# Stepwise edits to a nanobody against a cupin domain protein

The target is a Cupin 2 conserved barrel domain-containing protein from Alphaproteobacteria.

Target sequence: MTSKRRIVIGQYPNGDIKRISDETAQDIITDKARPGYKSIKIWATMGSPANFGNSAKEESDSYPHTLIPPKSGSMCRFVTIPPENEYINKVTREDVKNFYKSINSIELFSARNLKHPYMHKKNSLDYIYVMKGSIVLILDEDQVQLNQGDTIVNLGGNHAWSNRTDSVCELFISSHSGY

Starting nanobody, numbered sequentially rather than by an antibody scheme: AVQLQASGGGFVQPGGSLRLSCAASGFSDFEAYMGWFRQAPGKEREFVSAIHTVDGSTYYADSVKGRFTISRDNSKNTVYLQMNSLRAEDTATYYCARWFAYSLDGRSDPNTNYVWGQGTQVTVSS

Modelled complex:
Amino acid sequence: MTSKRRIVIGQYPNGDIKRISDETAQDIITDKARPGYKSIKIWATMGSPANFGNSAKEESDSYPHTLIPPKSGSMCRFVTIPPENEYINKVTREDVKNFYKSINSIELFSARNLKHPYMHKKNSLDYIYVMKGSIVLILDEDQVQLNQGDTIVNLGGNHAWSNRTDSVCELFISSHSGY
Amino acid sequence: AVQLQASGGGFVQPGGSLRLSCAASGFSDFEAYMGWFRQAPGKEREFVSAIHTVDGSTYYADSVKGRFTISRDNSKNTVYLQMNSLRAEDTATYYCARWFAYSLDGRSDPNTNYVWGQGTQVTVSS
């Protein structure tokens, strides 16, 4: 699996612009029910405008890995969605509930009226970029075929990702607190 | 592991009846369809009937409407196909299937991830 290098550029007290961190992203959540699912947390901002100060990295690293950005802030992640043919017919509501619990996002779990087991709605504006592969975006009354290079702006809409292909789909997602 | 086990096929005279059963195990508790397809020699597999696992809505191919009835026993995860007024053209291998439907109309979709049972032979002949 491809690791994600995170390079953080910041300003030292003397005004110099420097690489304050250069490391492999370590904050990774998987899903027992979806072998090959990954969520890789890259950065979080605790507010808008974003903090550029010396505490920014610690604030970002301290924010829990969730699907939900900090209130008044943001979070970006890489997400790998595996082919669904091995799990879609056997995943249970308890499996899905356990996943949302494990990613500190239990409030997104819904037990009823789902077009897909992982369908969810959150109060964020999401910029989503399809880095690799293809995927279907499932909405309440529509399904959208997406391909590598496509960009999605989701204004807090209820949705799910359906990978009907033989290979992983990789997404970059930047979530921004919304109302 | 998910598994579908179909039974109830056999030989019957035209105008007769058969009841097919399909027992499901290991499946998701999310909304799905469960139903029947059939395939005659030299022909493509075709949809026969489906039932929604939660709301019980039923669907039938035009060729069997009014003669076949699909039903379920959710306590046993079993689906039944009652086939009445059988005709020679109903002769086929019948396959039970289960799928999570993404279609807006809630019926079969060529891109659906079907799980298939083993076929059971239905032969309508004098």
């Amino acid at each position: 699996m491809t690791s994600k290098r995170r390079i953080v550029i910041g300003q030292y007290p003397n005004g110099d612009i420097k690489r304050i961190s250069d490391e492999t992203a370590q904050d990774i959540i998987t899903d027992k029910a979806r072998p090959g699912y990954k969520s890789i947390k890259i950065w979080a901002t605790m507010g808008s405008p974003a903090n550029f100060g010396n505490s920014a990295k610690e604030e970002s690293d301290s924010y829990p890995h969730t699907l939900i950005p900090p209130k008044s802030g943001s979070m970006c992640r890489f997400v790998t969605i595996p082919p669904e043919n091995e799990y879609i017919n056997k995943v249970t509501r308890e499996d899905v509930k356990n996943f949302y619990k494990s990613i500190n996002s239990i409030e997104l779990f819904s037990a009823r009226n789902l077009k897909h087991p992982y369908m969810h709605k959150k109060n964020s504006l999401d910029y989503i970029y399809v880095m690799k592969g293809s995927i279907v975006l499932i909405l309440d009354e529509d399904q959208v075929q997406l391909n590598q290079g496509d960009t999605i702006v989701n204004l807090g809409g209820n949705h799910a990702w359906s990978n009907r292909t033989d290979s992983v789909c990789e997404l970059f997602i930047s979530s921004h607190s919304g109302y | 592991a998910v598994q579908l086990q179909a039974s109830g096929g056999g030989f019957v005279q035209p105008g007769g009846s058969l009841r097919l059963s399909c027992a499901a195990s290991g499946f998701s508790d999310f909304e799905a369809y469960m139903g029947w397809f059939r395939q005659a020699p030299g022909k493509e597999r075709e949809f026969v009937s489906a039932i929604h696992t939660v709301d019980g809505s039923t669907y039938y191919a035009d060729s069997v409407k009014g003669r076949f009835t699909i039903s379920r026993d959710n306590s046993k995860n079993t689906v039944y196909l009652q086939m009445n007024s059988l005709r020679a053209e109903d002769t086929a291998t019948y396959y039970c299937a289960r799928w999570f439907a993404y279609s807006l109309d809630g019926r079969s979709d060529p891109n659906t991830n079907y799980v298939w049972g083993q076929g059971t032979q239905v032969t309508v002949s004098s």

All structures and effects on binding described here are computed predictions, not laboratory measurements.

## Step 1: S28R

Introducing S28R into the binder's CDR1 loop is predicted to lower binding sharply. In the starting design, Ser28 lies against target Asn89 and Lys90, shares a main-chain hydrogen bond with Asn89, and hydrogen-bonds to the backbone of target Val91. With arginine, the binder cannot be placed reliably, perhaps because so long a side chain does not fit where the two backbones meet. The starting design remains the running best.

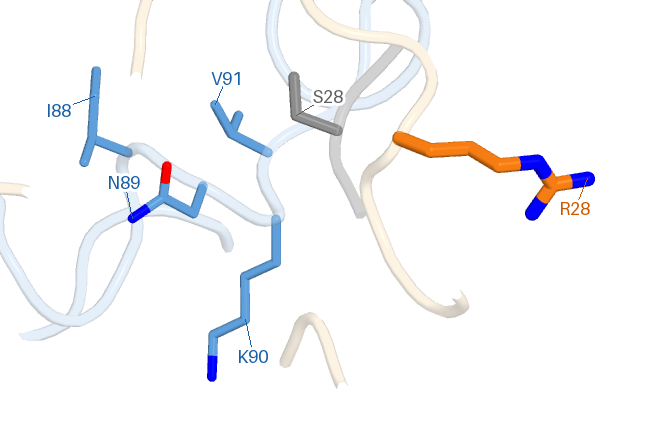
S28R overlaid on the earlier pose, with the old side chain in gray, the new one in orange, and target Ile88 to Val91 in blue. The close-ups each come from a single predicted structure, whose polar contacts are dashed; some don't hold up in repeat predictions, and the text doesn't count them.

## Step 2: Y102L

For Y102L, in CDR3, the prediction is reduced binding. Binder Tyr102 hydrogen-bonds to target Glu84, rests against His116, Ile138 and Arg164, and bonds through its backbone to Gln143. Leucine only grazes target Lys115, Ile138, Gln143 and Arg164, probably for want of tyrosine's reach and hydroxyl. Elsewhere, binder Glu31 gains contact with target Asn113, while binder Ser28 and Phe30 lose their packing against Asn89 and Leu114, respectively. Tyrosine stays.

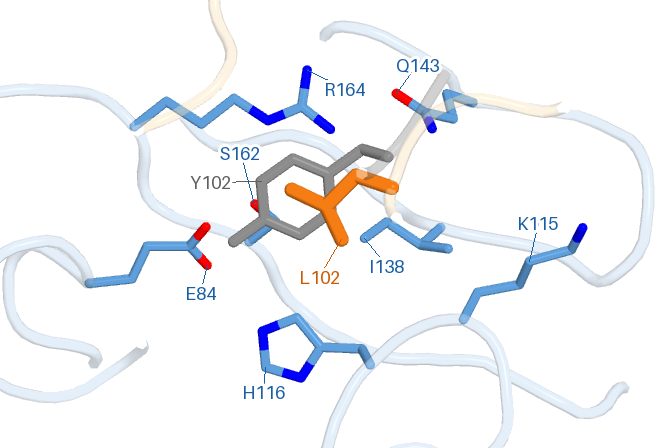
Y102L among target Glu84, His116, Ile138, Gln143 and Arg164.

## Step 3: D29L

The D29L variant is expected to bind far more weakly than the running best. Asp29, in CDR1, touches target Thr92 and Arg93, holding the arginine through a salt bridge and hydrogen bonds involving each residue's backbone. The variant yields no trustworthy model of the complex. Leucine cannot pair with a positive charge, which plausibly explains the decline, and the edit is dropped.

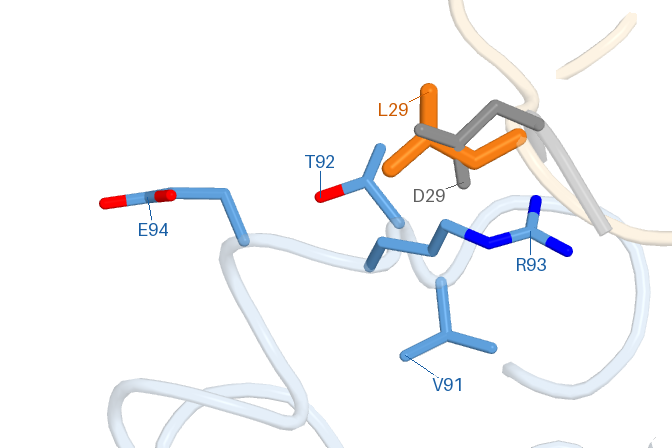
D29L superimposed on the earlier pose beside target Val91, Thr92, Arg93 and Glu94.

## Step 4: E31Q

Upon E31Q, the complex is predicted to form more readily. Glu31 of CDR1 makes a salt bridge with target Arg93, whereas glutamine hydrogen-bonds to the backbone of target Leu114. Binder Phe30 meanwhile loses contact with that leucine. An amide can donate a hydrogen bond where a carboxylate cannot, and the lost salt bridge may be dispensable because binder Asp29 already pairs with Arg93. This variant becomes the running best.

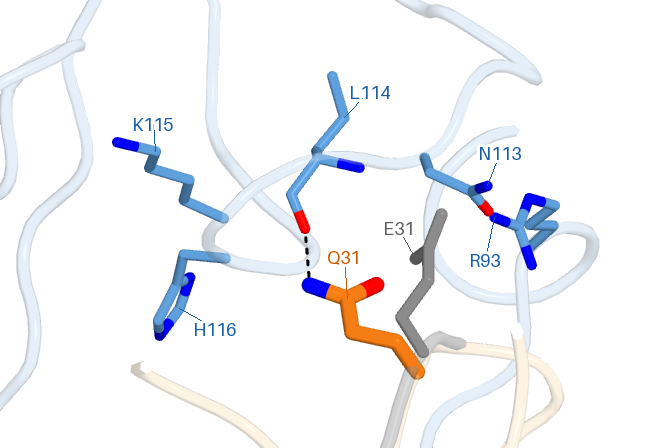
E31Q with target Arg93 and the target segment from Asn113 to His116.

## Step 5: F30I

Modelled engagement of the target wanes markedly with F30I. Phe30, in CDR1, nestles among target Val91, Thr92, Arg93, Val96 and Pro117, but isoleucine reaches only His116 and Pro117. The binder settles differently, and its Ser28 loses both the main-chain bond to Asn89 and its packing against Asn89 and Lys90. A new main-chain bond from binder Gln31 to target Leu114 and a contact from binder Val115 to target Lys90 do not compensate. The aromatic ring seems to fill this largely nonpolar site better than a shorter, branched side chain, and it is retained.

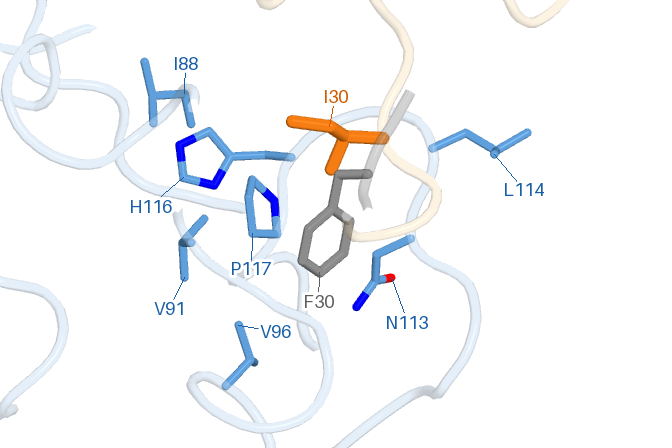
F30I near target Val91, Val96, His116 and Pro117.

## Step 6: S28Q

The binder with S28Q is a much weaker predicted hit than the running best. Serine's close fit along target Asn89, Lys90 and Val91 gives way to an uncertain placement. Since neutral glutamine fares poorly just as arginine does, length is a likelier problem than charge. The edit is discarded.

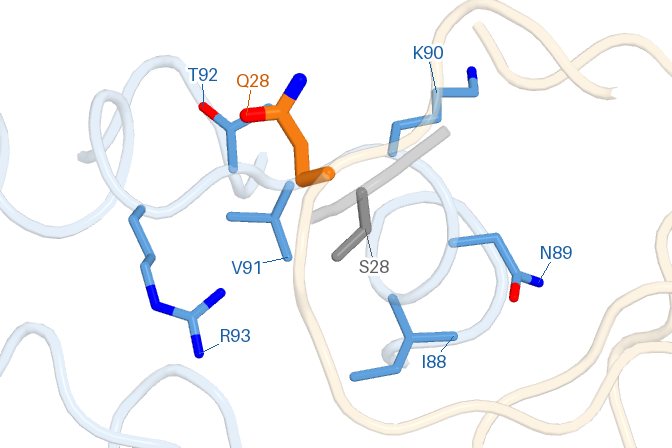
S28Q laid over the earlier pose alongside target Ile88 to Arg93.

## Step 7: Q31I

Introducing Q31I is expected to lower binding greatly. Isoleucine's side chain cannot reproduce the hydrogen bond from binder Gln31 to the backbone of target Leu114, and no dependable arrangement of the complex emerges. Taken with step 4, this suggests that the target loop prefers a neutral hydrogen-bond donor here, and that removing the negative charge is not enough. Gln31 is kept.

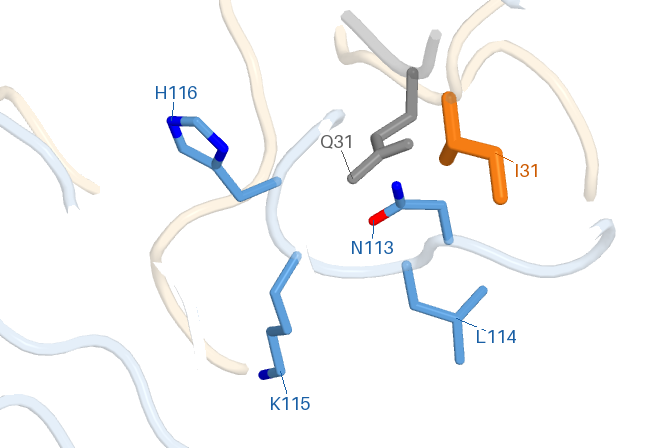
Q31I beside target Asn113, Leu114, Lys115 and His116.

## Step 8: Y102W

For Y102W, the computed result is greatly reduced binding. In the running best, Tyr102 hydrogen-bonds to target Glu84 and leans on Ile138 and Arg164. Tryptophan preserves that packing but loses the hydrogen bond. Leucine also loses the bond, at a smaller cost, so the bulk of the indole may add a penalty that the contacts do not reveal. The edit is not adopted.

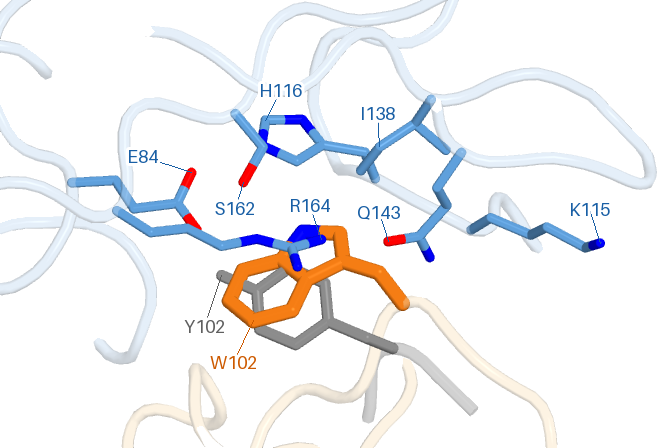
Y102W with target Glu84, Ile138, Gln143 and Arg164.

## Step 9: D29S

The D29S variant is predicted to show much weaker binding than the running best. Serine is small and polar, but it cannot replace the salt bridge from binder Asp29 to target Arg93, and the binder's position is left unresolved. Polarity alone therefore appears insufficient, which points to the negative charge as the useful feature. Aspartate remains.

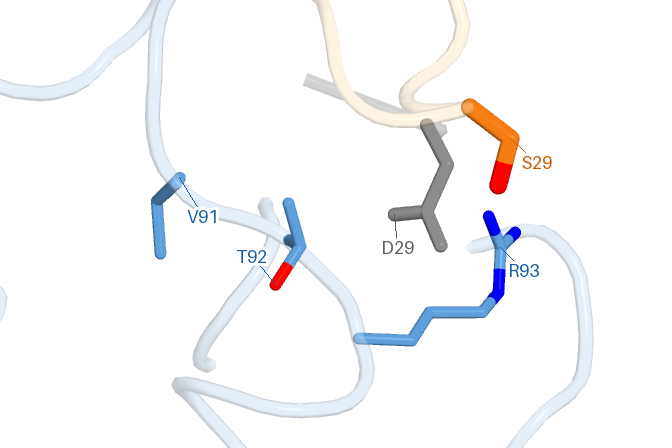
D29S overlaid on the earlier pose next to target Val91, Thr92 and Arg93.

## Step 10: S28N

Upon S28N, the modelled complex forms about as readily as before. Binder Asn28 keeps the main-chain bond to target Asn89, touches Asn89 and Val91, and hydrogen-bonds to the backbones of Ile88, Asn89 and Val91. Binder Phe30 gains contact with target Leu114 and His116, and binder Gln31 adds a main-chain bond to Leu114. However, binder Asp29 loses its contact with Thr92 and its backbone-mediated bonds with Arg93. Gains and losses apparently cancel, and the running best keeps serine.

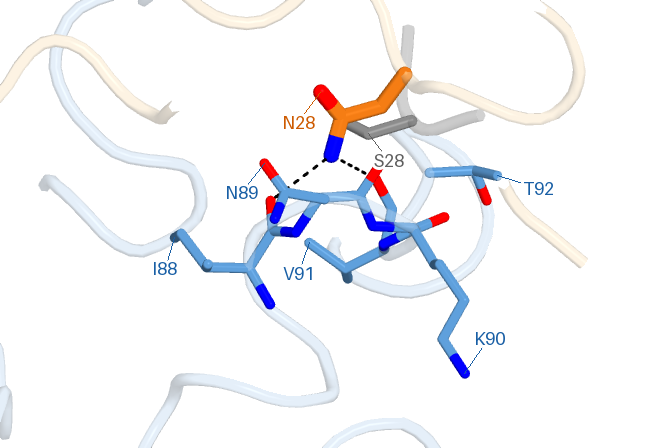
S28N against target Ile88, Asn89, Lys90, Val91 and Thr92.

## Step 11: F100N

Predicted engagement of the target falls steeply with F100N. Phe100, in CDR3, spans target Ile88, on a helix, and the target loop residues Lys115, His116 and Pro117. The asparagine variant has no credible docked structure. A small polar amide presumably cannot cover the surface that the broad hydrophobic ring buries, and Phe100 is retained.

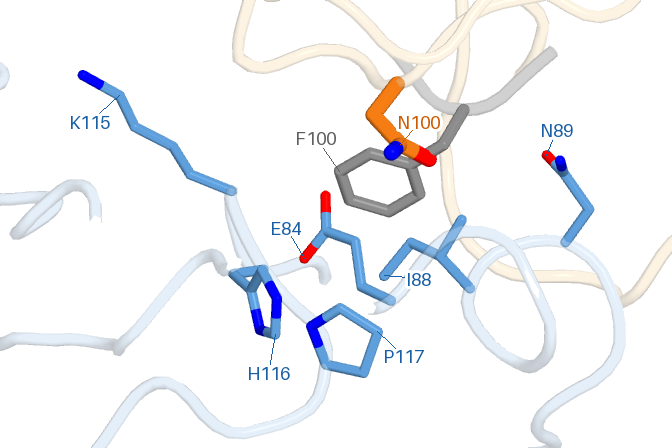
F100N with target Ile88, Lys115, His116 and Pro117.

## Step 12: S28Y

With S28Y, the binder is computed to be a far weaker hit than the running best. Serine fits closely against target Asn89 and Lys90, whereas the tyrosine variant cannot be positioned with any certainty. Both side chains carry a hydroxyl, so the large ring is the likely obstacle, in keeping with arginine and glutamine. The edit is set aside.

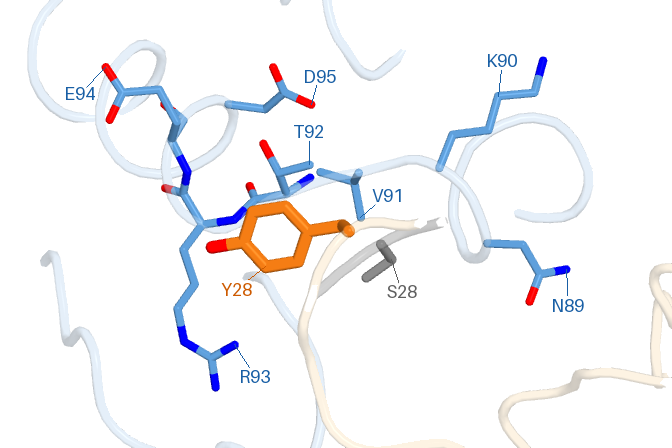
S28Y superimposed on the earlier pose along target Asn89 to Asp95.

## Step 13: Y102H

Introducing Y102H is predicted to lower binding substantially. No reliable complex is obtained, so histidine's contacts are unknown. Its smaller, more polar ring may be unable to reach target Glu84 while also covering Ile138 and Arg164, as binder Tyr102 does. Neither aromatic replacement matches tyrosine, which stays in the running best.

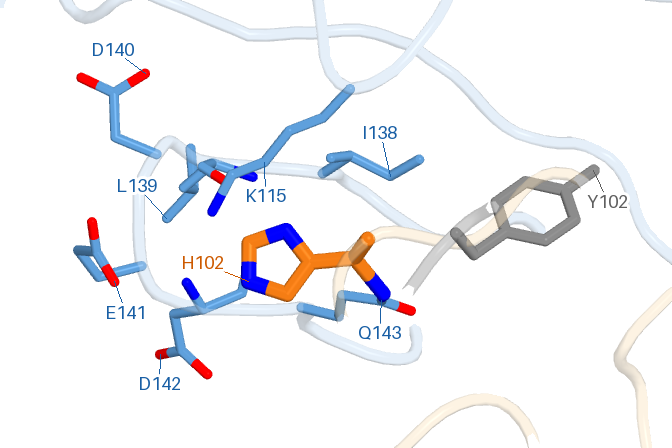
Y102H near target Lys115 and the target segment from Ile138 to Gln143.

## Step 14: S28G

For S28G, the prediction is enhanced binding. Binder Gly28 retains the main-chain hydrogen bond with target Asn89 but gives up serine's packing and its bond to Val91, so the contacts alone do not explain the gain. Glycine may let CDR1 adopt a less strained backbone conformation in a tight space, which would fit the poor results with large residues. The edit is carried forward with E31Q as the new running best.

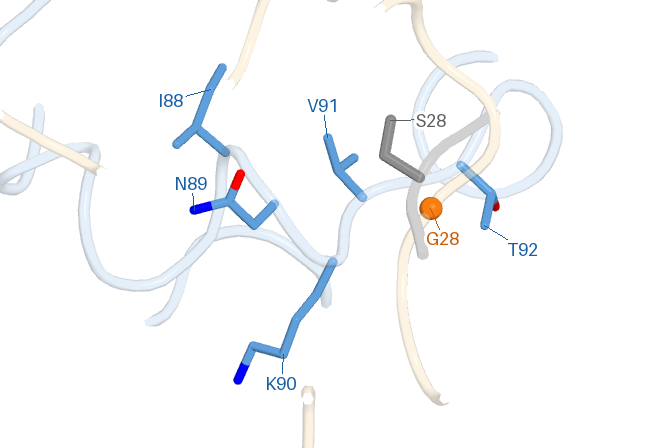
S28G beside target Ile88, Asn89, Lys90, Val91 and Thr92.

## Step 15: N113Y

The N113Y variant is expected to bind more weakly than the running best. The binder's Asn113, in CDR3, sits against Asn85 and Ile88 of a target helix and hydrogen-bonds through its backbone to Asn89. Tyrosine touches Glu84 and Ile88 but loses the Asn85 contact and the bond to Asn89. Its ring may push the binder's backbone away from the helix. Asparagine is kept.

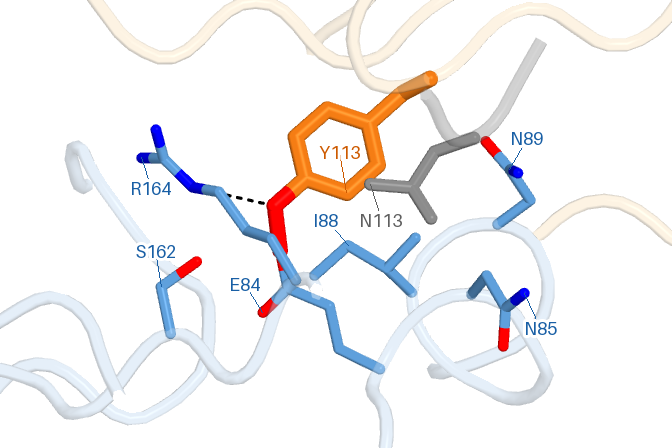
N113Y with target Glu84, Asn85, Ile88 and Asn89.

## Step 16: D29I

Upon D29I, the complex is predicted to form far less readily. The edit removes the carboxylate with which binder Asp29 pairs with target Arg93, and no convincing binding mode is found. Leucine, serine and isoleucine differ in shape and polarity but all lack the charge, strengthening the inference that the salt bridge matters. The running best is unchanged.

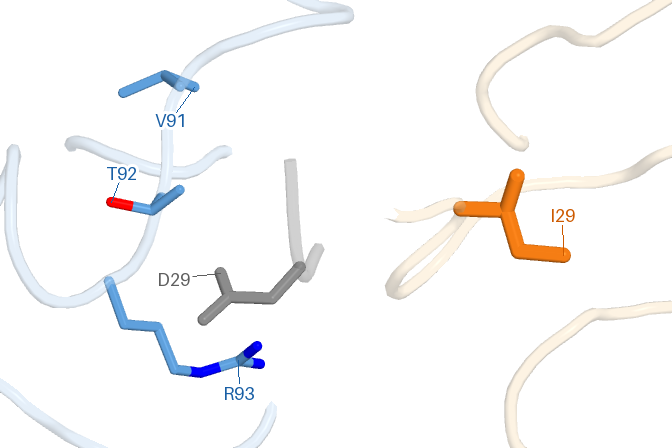
D29I laid over the earlier pose near target Val91, Thr92 and Arg93.

## Step 17: N113S

Modelled engagement of the target persists essentially unchanged with N113S. Binder Ser113 loses asparagine's packing against target Asn85 and Ile88 but keeps the backbone hydrogen bond to Asn89. Set beside the tyrosine result, this suggests that the bond matters more than the side-chain packing. The edit is not carried forward.

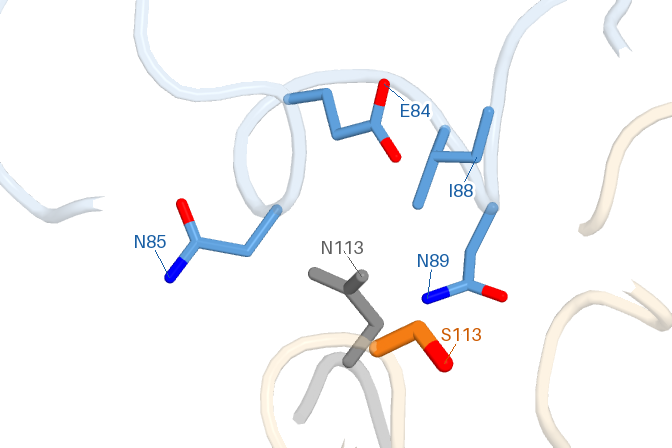
N113S alongside target Glu84, Asn85, Ile88 and Asn89.

## The final design and what the target favors

The best design overall is S28G/E31Q. It is predicted to bind far better than the starting nanobody, although confidence in its modelled interface is only moderate.

Final sequence: AVQLQASGGGFVQPGGSLRLSCAASGFGDFQAYMGWFRQAPGKEREFVSAIHTVDGSTYYADSVKGRFTISRDNSKNTVYLQMNSLRAEDTATYYCARWFAYSLDGRSDPNTNYVWGQGTQVTVSS

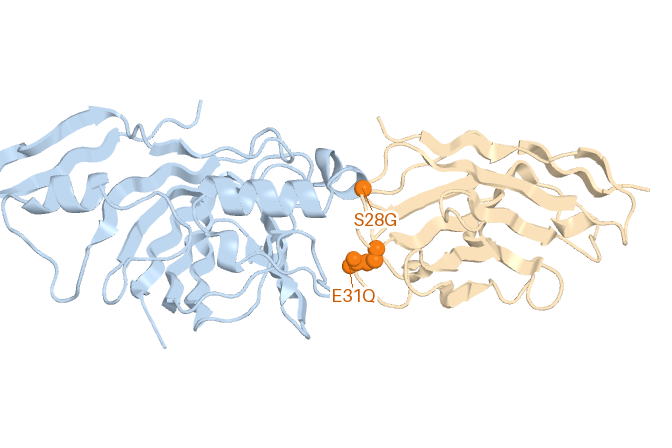
The whole final complex, with the target in pale blue, the binder in pale orange, and the S28G/E31Q changes as orange spheres.

In CDR1, the predictions favor glycine at position 28, where the backbone pairs with target Asn89, and aspartate at 29, opposite target Arg93. They favor phenylalanine at 30, against target Val91, Val96 and Pro117, and a neutral glutamine at 31, bonded to the backbone of target Leu114. In CDR3, they favor phenylalanine at 100, bridging target Ile88 and the loop from Lys115 to Pro117, and tyrosine at 102, which combines packing with a hydrogen bond to target Glu84. Binder position 113 accepts a small polar residue, asparagine or serine, that preserves the backbone bond to Asn89.

The predictions disfavor long or bulky side chains at binder position 28, loss of the charge at 29, isoleucine at 31 and tyrosine at 113. They also disfavor every replacement tried for the aromatic residues at 30, 100 and 102, even those that look conservative.